# Antibody Fv variants against Cmr5

The target is the CRISPR type III-B/RAMP module-associated protein Cmr5 from Cyanophyceae.

Target sequence: MTFDPRTIATPVYEALSGLRTQYNNQDARLKEQKSQAVELYTYLSTWGIMRLKAEETALSQDGKKDVVKKYFACLEQLSEIKNLANSDGLKTLKTLGTDEYLGLTGLGLTVAQEFSFWANAIYHDIKGE

Starting Fv, numbered sequentially along each chain: VH: QVQLQESGPGLVKPSETLSLTCTVSGFSVSNDFLHWVRQAPGKGLEWLGVIVAARYTFYNTPFTSRLTISVDTSKNQFSLKLSSVTAADTAVYYCARLHPDDDHHWGQGTLVTVSS VL: EIVLTQSPDFQSVTPKEKVTITCRASQSVGTFLHWYQQKPDQSPKLLIKHASTLESGIPSRFSGSGSGTDFTLTINSLEAEDAATYYCQQDKILLRTFGQGTKLEIK

This is the structural model for those sequences.
Amino acid sequence: MTFDPRTIATPVYEALSGLRTQYNNQDARLKEQKSQAVELYTYLSTWGIMRLKAEETALSQDGKKDVVKKYFACLEQLSEIKNLANSDGLKTLKTLGTDEYLGLTGLGLTVAQEFSFWANAIYHDIKGE
Amino acid sequence: QVQLQESGPGLVKPSETLSLTCTVSGFSVSNDFLHWVRQAPGKGLEWLGVIVAARYTFYNTPFTSRLTISVDTSKNQFSLKLSSVTAADTAVYYCARLHPDDDHHWGQGTLVTVSS
Amino acid sequence: EIVLTQSPDFQSVTPKEKVTITCRASQSVGTFLHWYQQKPDQSPKLLIKHASTLESGIPSRFSGSGSGTDFTLTINSLEAEDAATYYCQQDKILLRTFGQGTKLEIK
Repeated sequence: MTFDPRTIATPVYEALSGLRTQYNNQDARLKEQKSQAVELYTYLSTWGIMRLKAEETALSQDGKKDVVKKYFACLEQLSEIKNLANSDGLKTLKTLGTDEYLGLTGLGLTVAQEFSFWANAIYHDIKGE
Repeated sequence: QVQLQESGPGLVKPSETLSLTCTVSGFSVSNDFLHWVRQAPGKGLEWLGVIVAARYTFYNTPFTSRLTISVDTSKNQFSLKLSSVTAADTAVYYCARLHPDDDHHWGQGTLVTVSS
Repeated sequence: EIVLTQSPDFQSVTPKEKVTITCRASQSVGTFLHWYQQKPDQSPKLLIKHASTLESGIPSRFSGSGSGTDFTLTINSLEAEDAATYYCQQDKILLRTFGQGTKLEIK
């Protein structure tokens, strides 16, 4: 499935601008958020979507967790795969058929690219780690 | 110091294309939220569109077929083109930086009159 | 599209009185609601960002409150220089909108 990049941009803009506003004045957390968002594509292309979902609870830095949670919320919205963003997300990923998993991985890489782009625009004045 | 300045013809004939340029200093057009807004005489503010980080454009619905916003990064400028204009397009046109989480900055505005 | 409806459209006010202007959004904008002041022949000037954050250099008689769909701009002791048109604006979504404006005049 090919998405218009602007269709993906809207939920990503809302997710990241909302997240930055929620934690305004928390500079350390904002830096963690930007760092994670910029690195999502590289992480996914190296380690895969199931490992990223596991990081949602495994990461020690709260700002990085924030972004991983928003990433999966956006991916659930765009893919229409239910129970991806919640605590059942790993089970959901395990139960996908091979073609569904590959299709989701492709969409997931596209969404990760949008997170990197929008993070650089929305967090433009925040120095990453 | 952030500054925005509109430039372009003040008079445009009906059915022609209105073309304006905004010259920006104090920040880069490559990584920001750059908007056009207009105001007809005696009327309210009307958002026309945005170009984000020199890549994505989003236009107000009535203008999607007539409006183009573009960027020239080498000159640190962004531009408005509105085709097929009528008297209803007579307005003061503003360029603006309206970032969702950072400061807002406006140009001084330029009046464009659409008249035969 | 998120429609912003201001009230009132027009108000004539005696100096030193309190003025309240409201803005209602057609759907939630969270705190992504900003207030502008515009005097004749001038560019809009940002007063309040994110519903309640007063911009640098804006007099403390201005304040904002609200979240979600209902927002209020308050001027606690109106001064003659406050005669202007006031707009709310949302950037919750990329398609920005302005309210229709509230014109304040001094009696």

All structures and binding outcomes here are computed predictions, not measurements.

## 1. Heavy-chain A53→N + F58→Y + D101→G

With heavy-chain A53→N + F58→Y + D101→G, predicted affinity increases relative to the starting design. In CDR-H2, N53 keeps alanine's contact with target F117, hydrogen-bonds to its backbone and reaches target A121. Heavy-chain Y58 gives up phenylalanine's contacts with target R6 and W118, and nearby Y56 loses target P5 and E114. In CDR-H3, glycine drops aspartate's packing against target R20 and its hydrogen bond to T21.

The new backbone bond may outweigh these losses, but no substitution can be credited alone. All three carry forward into the running best.

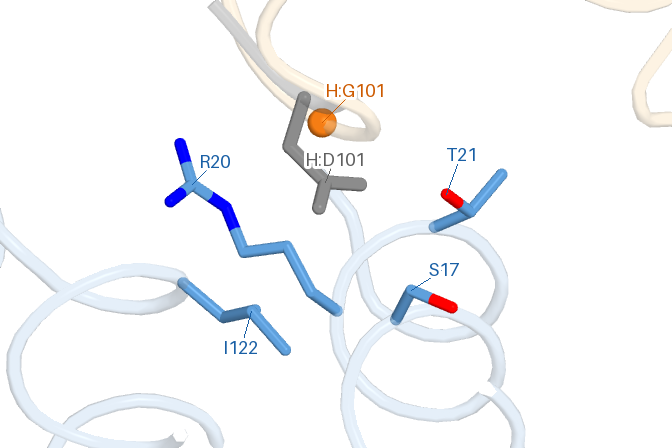
Heavy-chain D101→G, with the old side chain in gray, the new residue in orange and target S17, R20, T21 and I122 in blue. These views use one predicted model apiece and draw its polar contacts as dashes; a bond that most other predictions lack is treated as absent in the text.

## 2. Heavy-chain V52→W + light-chain D91→G + I93→R

In the heavy-chain V52→W + light-chain D91→G + I93→R variant, modelled binding is much weaker than in the running best. The CDR-H2 tryptophan retains valine's contacts with target F117 and W118 and adds A9. In CDR-L3, G91 preserves the backbone hydrogen bond to target Y13, while R93 forms a salt bridge with target E14, which isoleucine only grazes.

However, the Fv shifts, and heavy-chain F33 trades target Y13 and I122 for F117. The bulky indole may be displacing it, though the light-chain substitutions could also contribute.

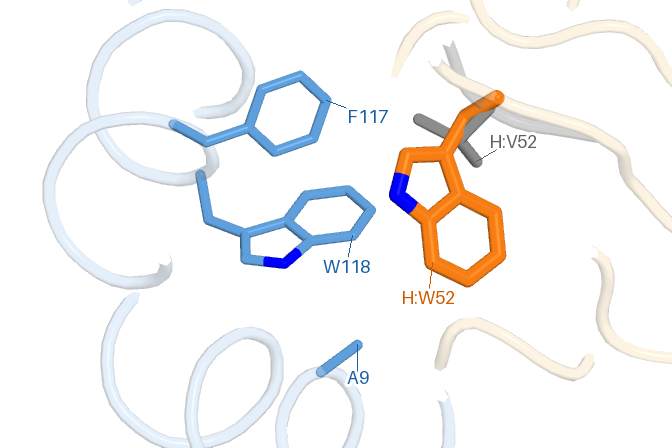
Heavy-chain V52→W beside target A9, F117 and W118, with the old binder superimposed on the new placement.

## 3. Heavy-chain V52→M + Y56→I

Heavy-chain V52→M + Y56→I is expected to weaken binding greatly. In the running best, both CDR-H2 residues lie against target F117 and W118, and the tyrosine also meets target R6 and A9. The variant cannot be placed reliably, so its contacts are unknown. As in design 2, a larger residue replaces the compact valine, which suggests limited room without isolating the cause.

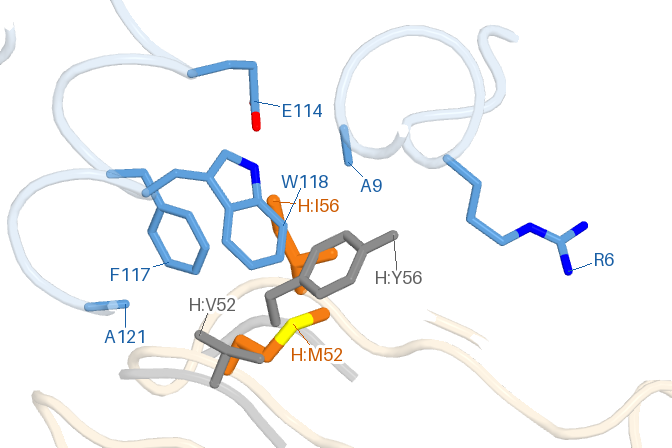
Heavy-chain V52→M + Y56→I with target R6, A9, E114, F117, W118 and A121.

## 4. Heavy-chain Y56→S

For heavy-chain Y56→S, the computed verdict is stabilizing for binding. Serine still touches target F117 but relinquishes R6, A9 and W118, while heavy-chain Y58 settles against target W118. In this background, the smaller side chain may let CDR-H2 sit more comfortably. This design becomes the running best.

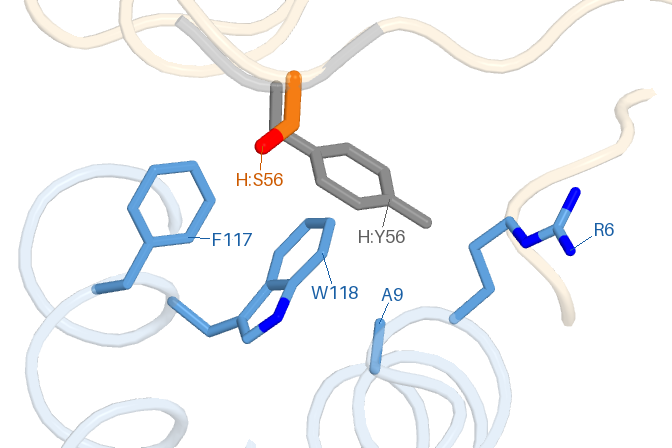
Heavy-chain Y56→S with target R6, A9, F117 and W118.

## 5. Heavy-chain S56→Y + G101→F

In models of the complex, the heavy-chain S56→Y + G101→F variant binds more favorably than the running best. Where glycine hardly reaches the target, the CDR-H3 phenylalanine covers target S17, R20, T21 and I122. The restored tyrosine, like serine, contacts F117. Heavy-chain N31 gains a backbone hydrogen bond to target H124, although heavy-chain N53 loses its bond to target F117.

This sequence differs from design 1 only at heavy-chain 101, so the gain over that design belongs to phenylalanine, probably because its ring buries helical surface that glycine leaves open. Both substitutions carry forward.

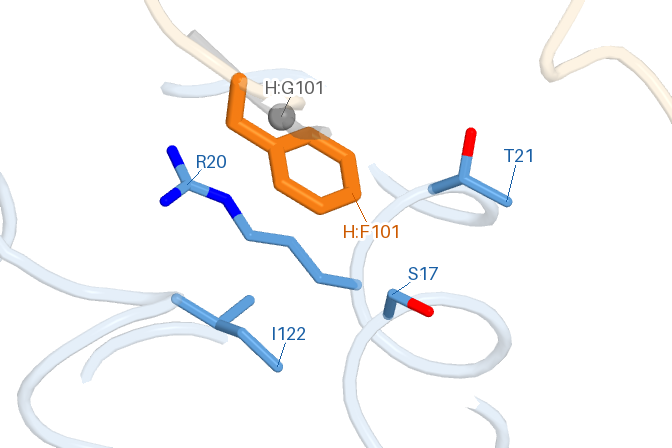
Heavy-chain G101→F with target S17, R20, T21 and I122.

## 6. Heavy-chain N53→E + H99→I + D102→K

With heavy-chain N53→E + H99→I + D102→K, the binder's predicted hold on the target loosens sharply. The CDR-H2 glutamate keeps target F117 but loses A121. In CDR-H3, isoleucine cannot reproduce histidine's hydrogen bond to the target A121 backbone and also loses I122. Lysine rests against target H124 without aspartate's hydrogen bond. Losing these polar anchors is a plausible cause, though the individual effects are not separated.

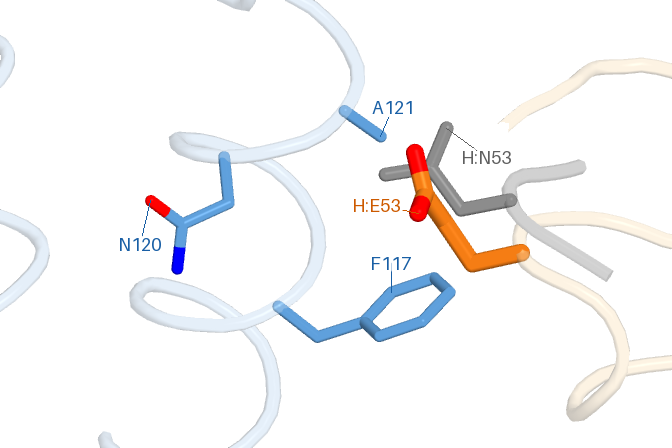
Heavy-chain N53→E with target F117, N120 and A121.

## 7. Heavy-chain H99→S

With heavy-chain H99→S on the binder, predicted affinity falls far below that of the running best. Histidine bonds to the target A121 backbone and lies against I122 and H124, whereas serine makes no lasting contact. Heavy-chain N31 and D102 also lose their hydrogen bonds to target H124. Polarity alone seems insufficient here: the imidazole probably supplies the reach and shape that support this whole patch.

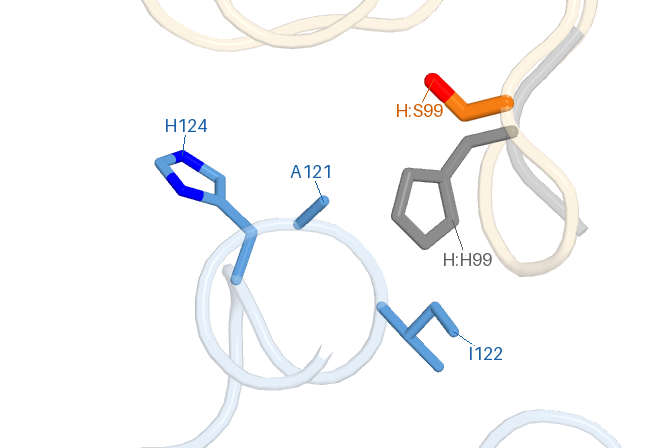
Heavy-chain H99→S with target A121, I122 and H124.

## 8. Heavy-chain F101→D

In the heavy-chain F101→D variant, binding is predicted to be much weaker than in the running best. The substitution restores the starting residue and removes the ring that spans target S17, R20, T21 and I122. No dependable arrangement of the complex emerges, so the new contacts cannot be described. A short, charged side chain presumably cannot replace the ring's broad packing surface, even with target R20 nearby.

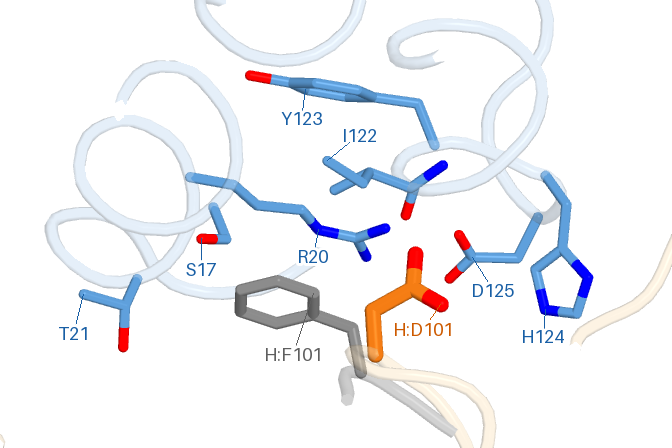
Heavy-chain F101→D, superimposed on the earlier design's placement, with target S17, R20, T21 and I122 through D125.

## 9. Heavy-chain Y56→W + H99→V + light-chain L94→I

Heavy-chain Y56→W + H99→V + light-chain L94→I is expected to weaken binding severely. Tryptophan keeps target F117 and adds P5, and the CDR-L3 isoleucine meets target A9, Y13 and W118 just as leucine does. Valine retains only target H124, giving up I122 and the hydrogen bond to A121. Given design 7, losing the histidine is the likeliest explanation, although the other substitutions may share the cost.

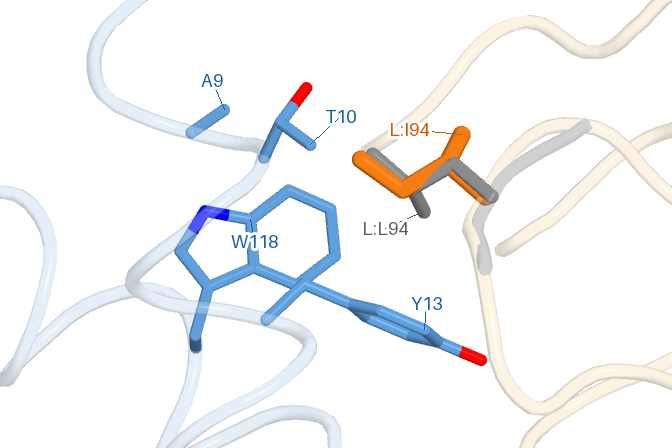
Light-chain L94→I with target A9, T10, Y13 and W118.

## 10. Heavy-chain Y56→E + F101→L + D102→L

For heavy-chain Y56→E + F101→L + D102→L, the computed verdict is strongly destabilizing for binding. Glutamate maintains the contact with target F117. Heavy-chain L101 reaches target R20 and T21 but no longer S17 or I122, and heavy-chain L102 touches target H124 without a hydrogen bond. The Fv also moves, separating heavy-chain H99 from target H124. Hydrophobic character alone apparently replaces neither the ring's coverage nor aspartate's bond, but their shares of the loss are unclear.

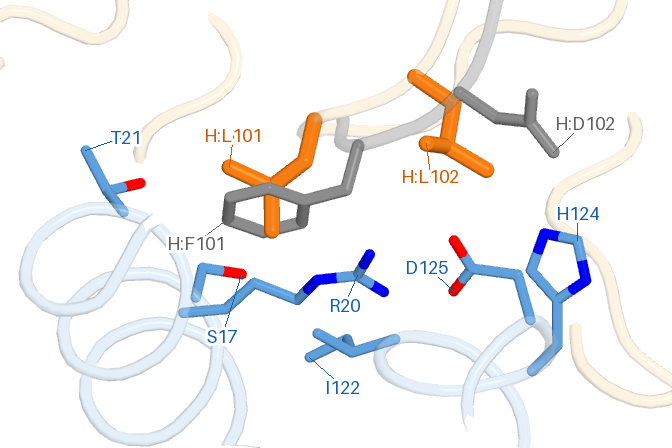
Heavy-chain F101→L + D102→L with target S17, R20, T21, I122, H124 and D125.

## 11. Light-chain L94→K

In models of the complex, the light-chain L94→K variant binds far less favorably than the running best. Leucine sits among target A9, Y13 and W118. Lysine keeps the aromatic contacts, loses A9 and hydrogen-bonds to target T10. That bond probably cannot repay the cost of stripping water from a charged group in this largely nonpolar patch.

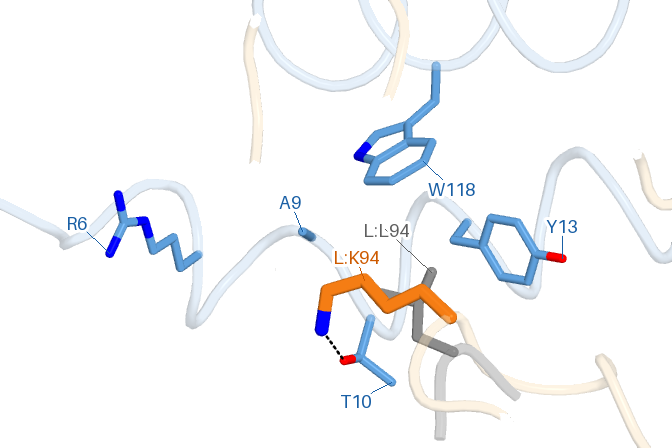
Light-chain L94→K with target R6, A9, T10, Y13 and W118.

## 12. Heavy-chain Y56→N + light-chain R96→D

With heavy-chain Y56→N + light-chain R96→D, the binder's modelled hold loosens greatly. Asparagine still meets target F117, but the CDR-L3 aspartate loses arginine's hydrogen bond to target Y13 and finds no stable partner on the target. Light-chain F32 also parts from target G18 and T21. Shortening light-chain 96 and reversing its charge may unsettle this side of the interface, although neither substitution is tested alone.

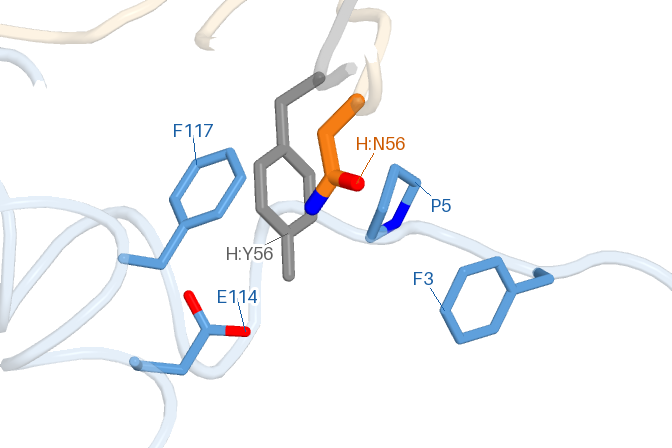
Heavy-chain Y56→N with target F3, P5, E114 and F117.

## 13. Light-chain F32→K

With light-chain F32→K on the binder, predicted affinity roughly matches that of the running best. The CDR-L1 phenylalanine lies across target S17, G18 and T21, while lysine only brushes S17 and T21. The ring's contacts therefore seem to contribute little, unlike those of heavy-chain F101 on the same helix. The substitution is not carried forward.

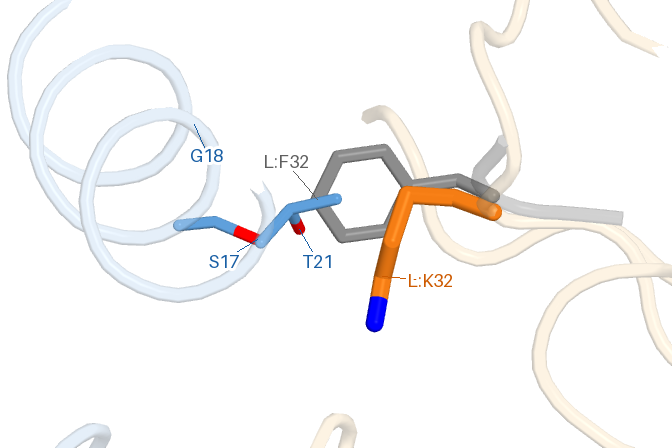
Light-chain F32→K with target S17, G18 and T21.

## 14. Heavy-chain F101→D + light-chain R96→F

In the heavy-chain F101→D + light-chain R96→F variant, computed binding is much weaker than in the running best. Aspartate hydrogen-bonds to target S17 and T21 and touches R20, but loses I122. The light-chain phenylalanine only skims target Y13 and cannot form arginine's hydrogen bond. Design 8 suggests that the aspartate could account for the decline by itself, so the cost of losing the arginine remains uncertain.

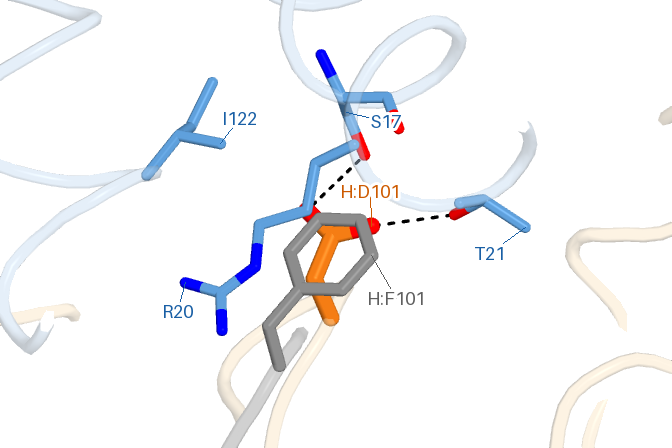
Heavy-chain F101→D with target S17, R20, T21 and I122.

## 15. Heavy-chain Y56→A

Heavy-chain Y56→A is expected to weaken binding. Alanine keeps the contact with target F117, heavy-chain N53 regains its bond to that residue's backbone, and heavy-chain Y58 picks up target A9 and W118. These contacts do not explain the decline. Since serine is favored in design 4, where heavy-chain 101 is glycine, the preference at heavy-chain 56 may depend on the surrounding sequence or on a hydroxyl group.

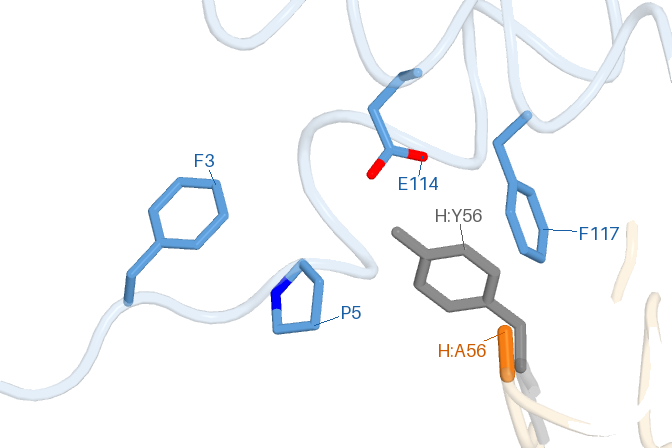
Heavy-chain Y56→A with target F3, P5, E114 and F117.

## Overall best design

Design 5 is the overall best, with a confidently modelled interface and predicted binding far better than at the start. Its net substitutions are heavy-chain A53→N + F58→Y + D101→F.

Final sequence: VH: QVQLQESGPGLVKPSETLSLTCTVSGFSVSNDFLHWVRQAPGKGLEWLGVIVNARYTYYNTPFTSRLTISVDTSKNQFSLKLSSVTAADTAVYYCARLHPFDDHHWGQGTLVTVSS VL: EIVLTQSPDFQSVTPKEKVTITCRASQSVGTFLHWYQQKPDQSPKLLIKHASTLESGIPSRFSGSGSGTDFTLTINSLEAEDAATYYCQQDKILLRTFGQGTKLEIK

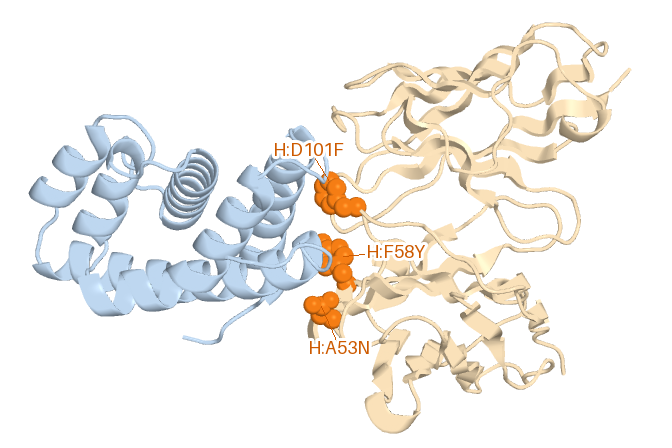
The whole final complex, with the target in pale blue, the binder in pale orange and the side chains that differ from the start as orange spheres.

## What Cmr5 wants from a binder

The clearest predicted preferences lie in CDR-H3: phenylalanine at heavy-chain 101 to span target S17, R20, T21 and I122, and histidine at heavy-chain 99 to bond to the target A121 backbone. At light-chain 94, the predictions favor nonpolar leucine against target A9, Y13 and W118.

Evidence from combined substitutions is less direct. It supports compact heavy-chain V52 and neutral, polar N53 beside target F117, along with hydrogen bonds from heavy-chain D102 to target H124 and from light-chain R96 to target Y13. Light-chain 32 tolerates lysine, and heavy-chain 56 follows no simple size rule.

The predictions argue against aspartate at heavy-chain 101, small or aliphatic replacements for heavy-chain H99, lysine at light-chain 94 and, more tentatively, bulk at heavy-chain 52. They favor keeping the existing packing and polar anchors over trading them for a new hydrogen bond or salt bridge.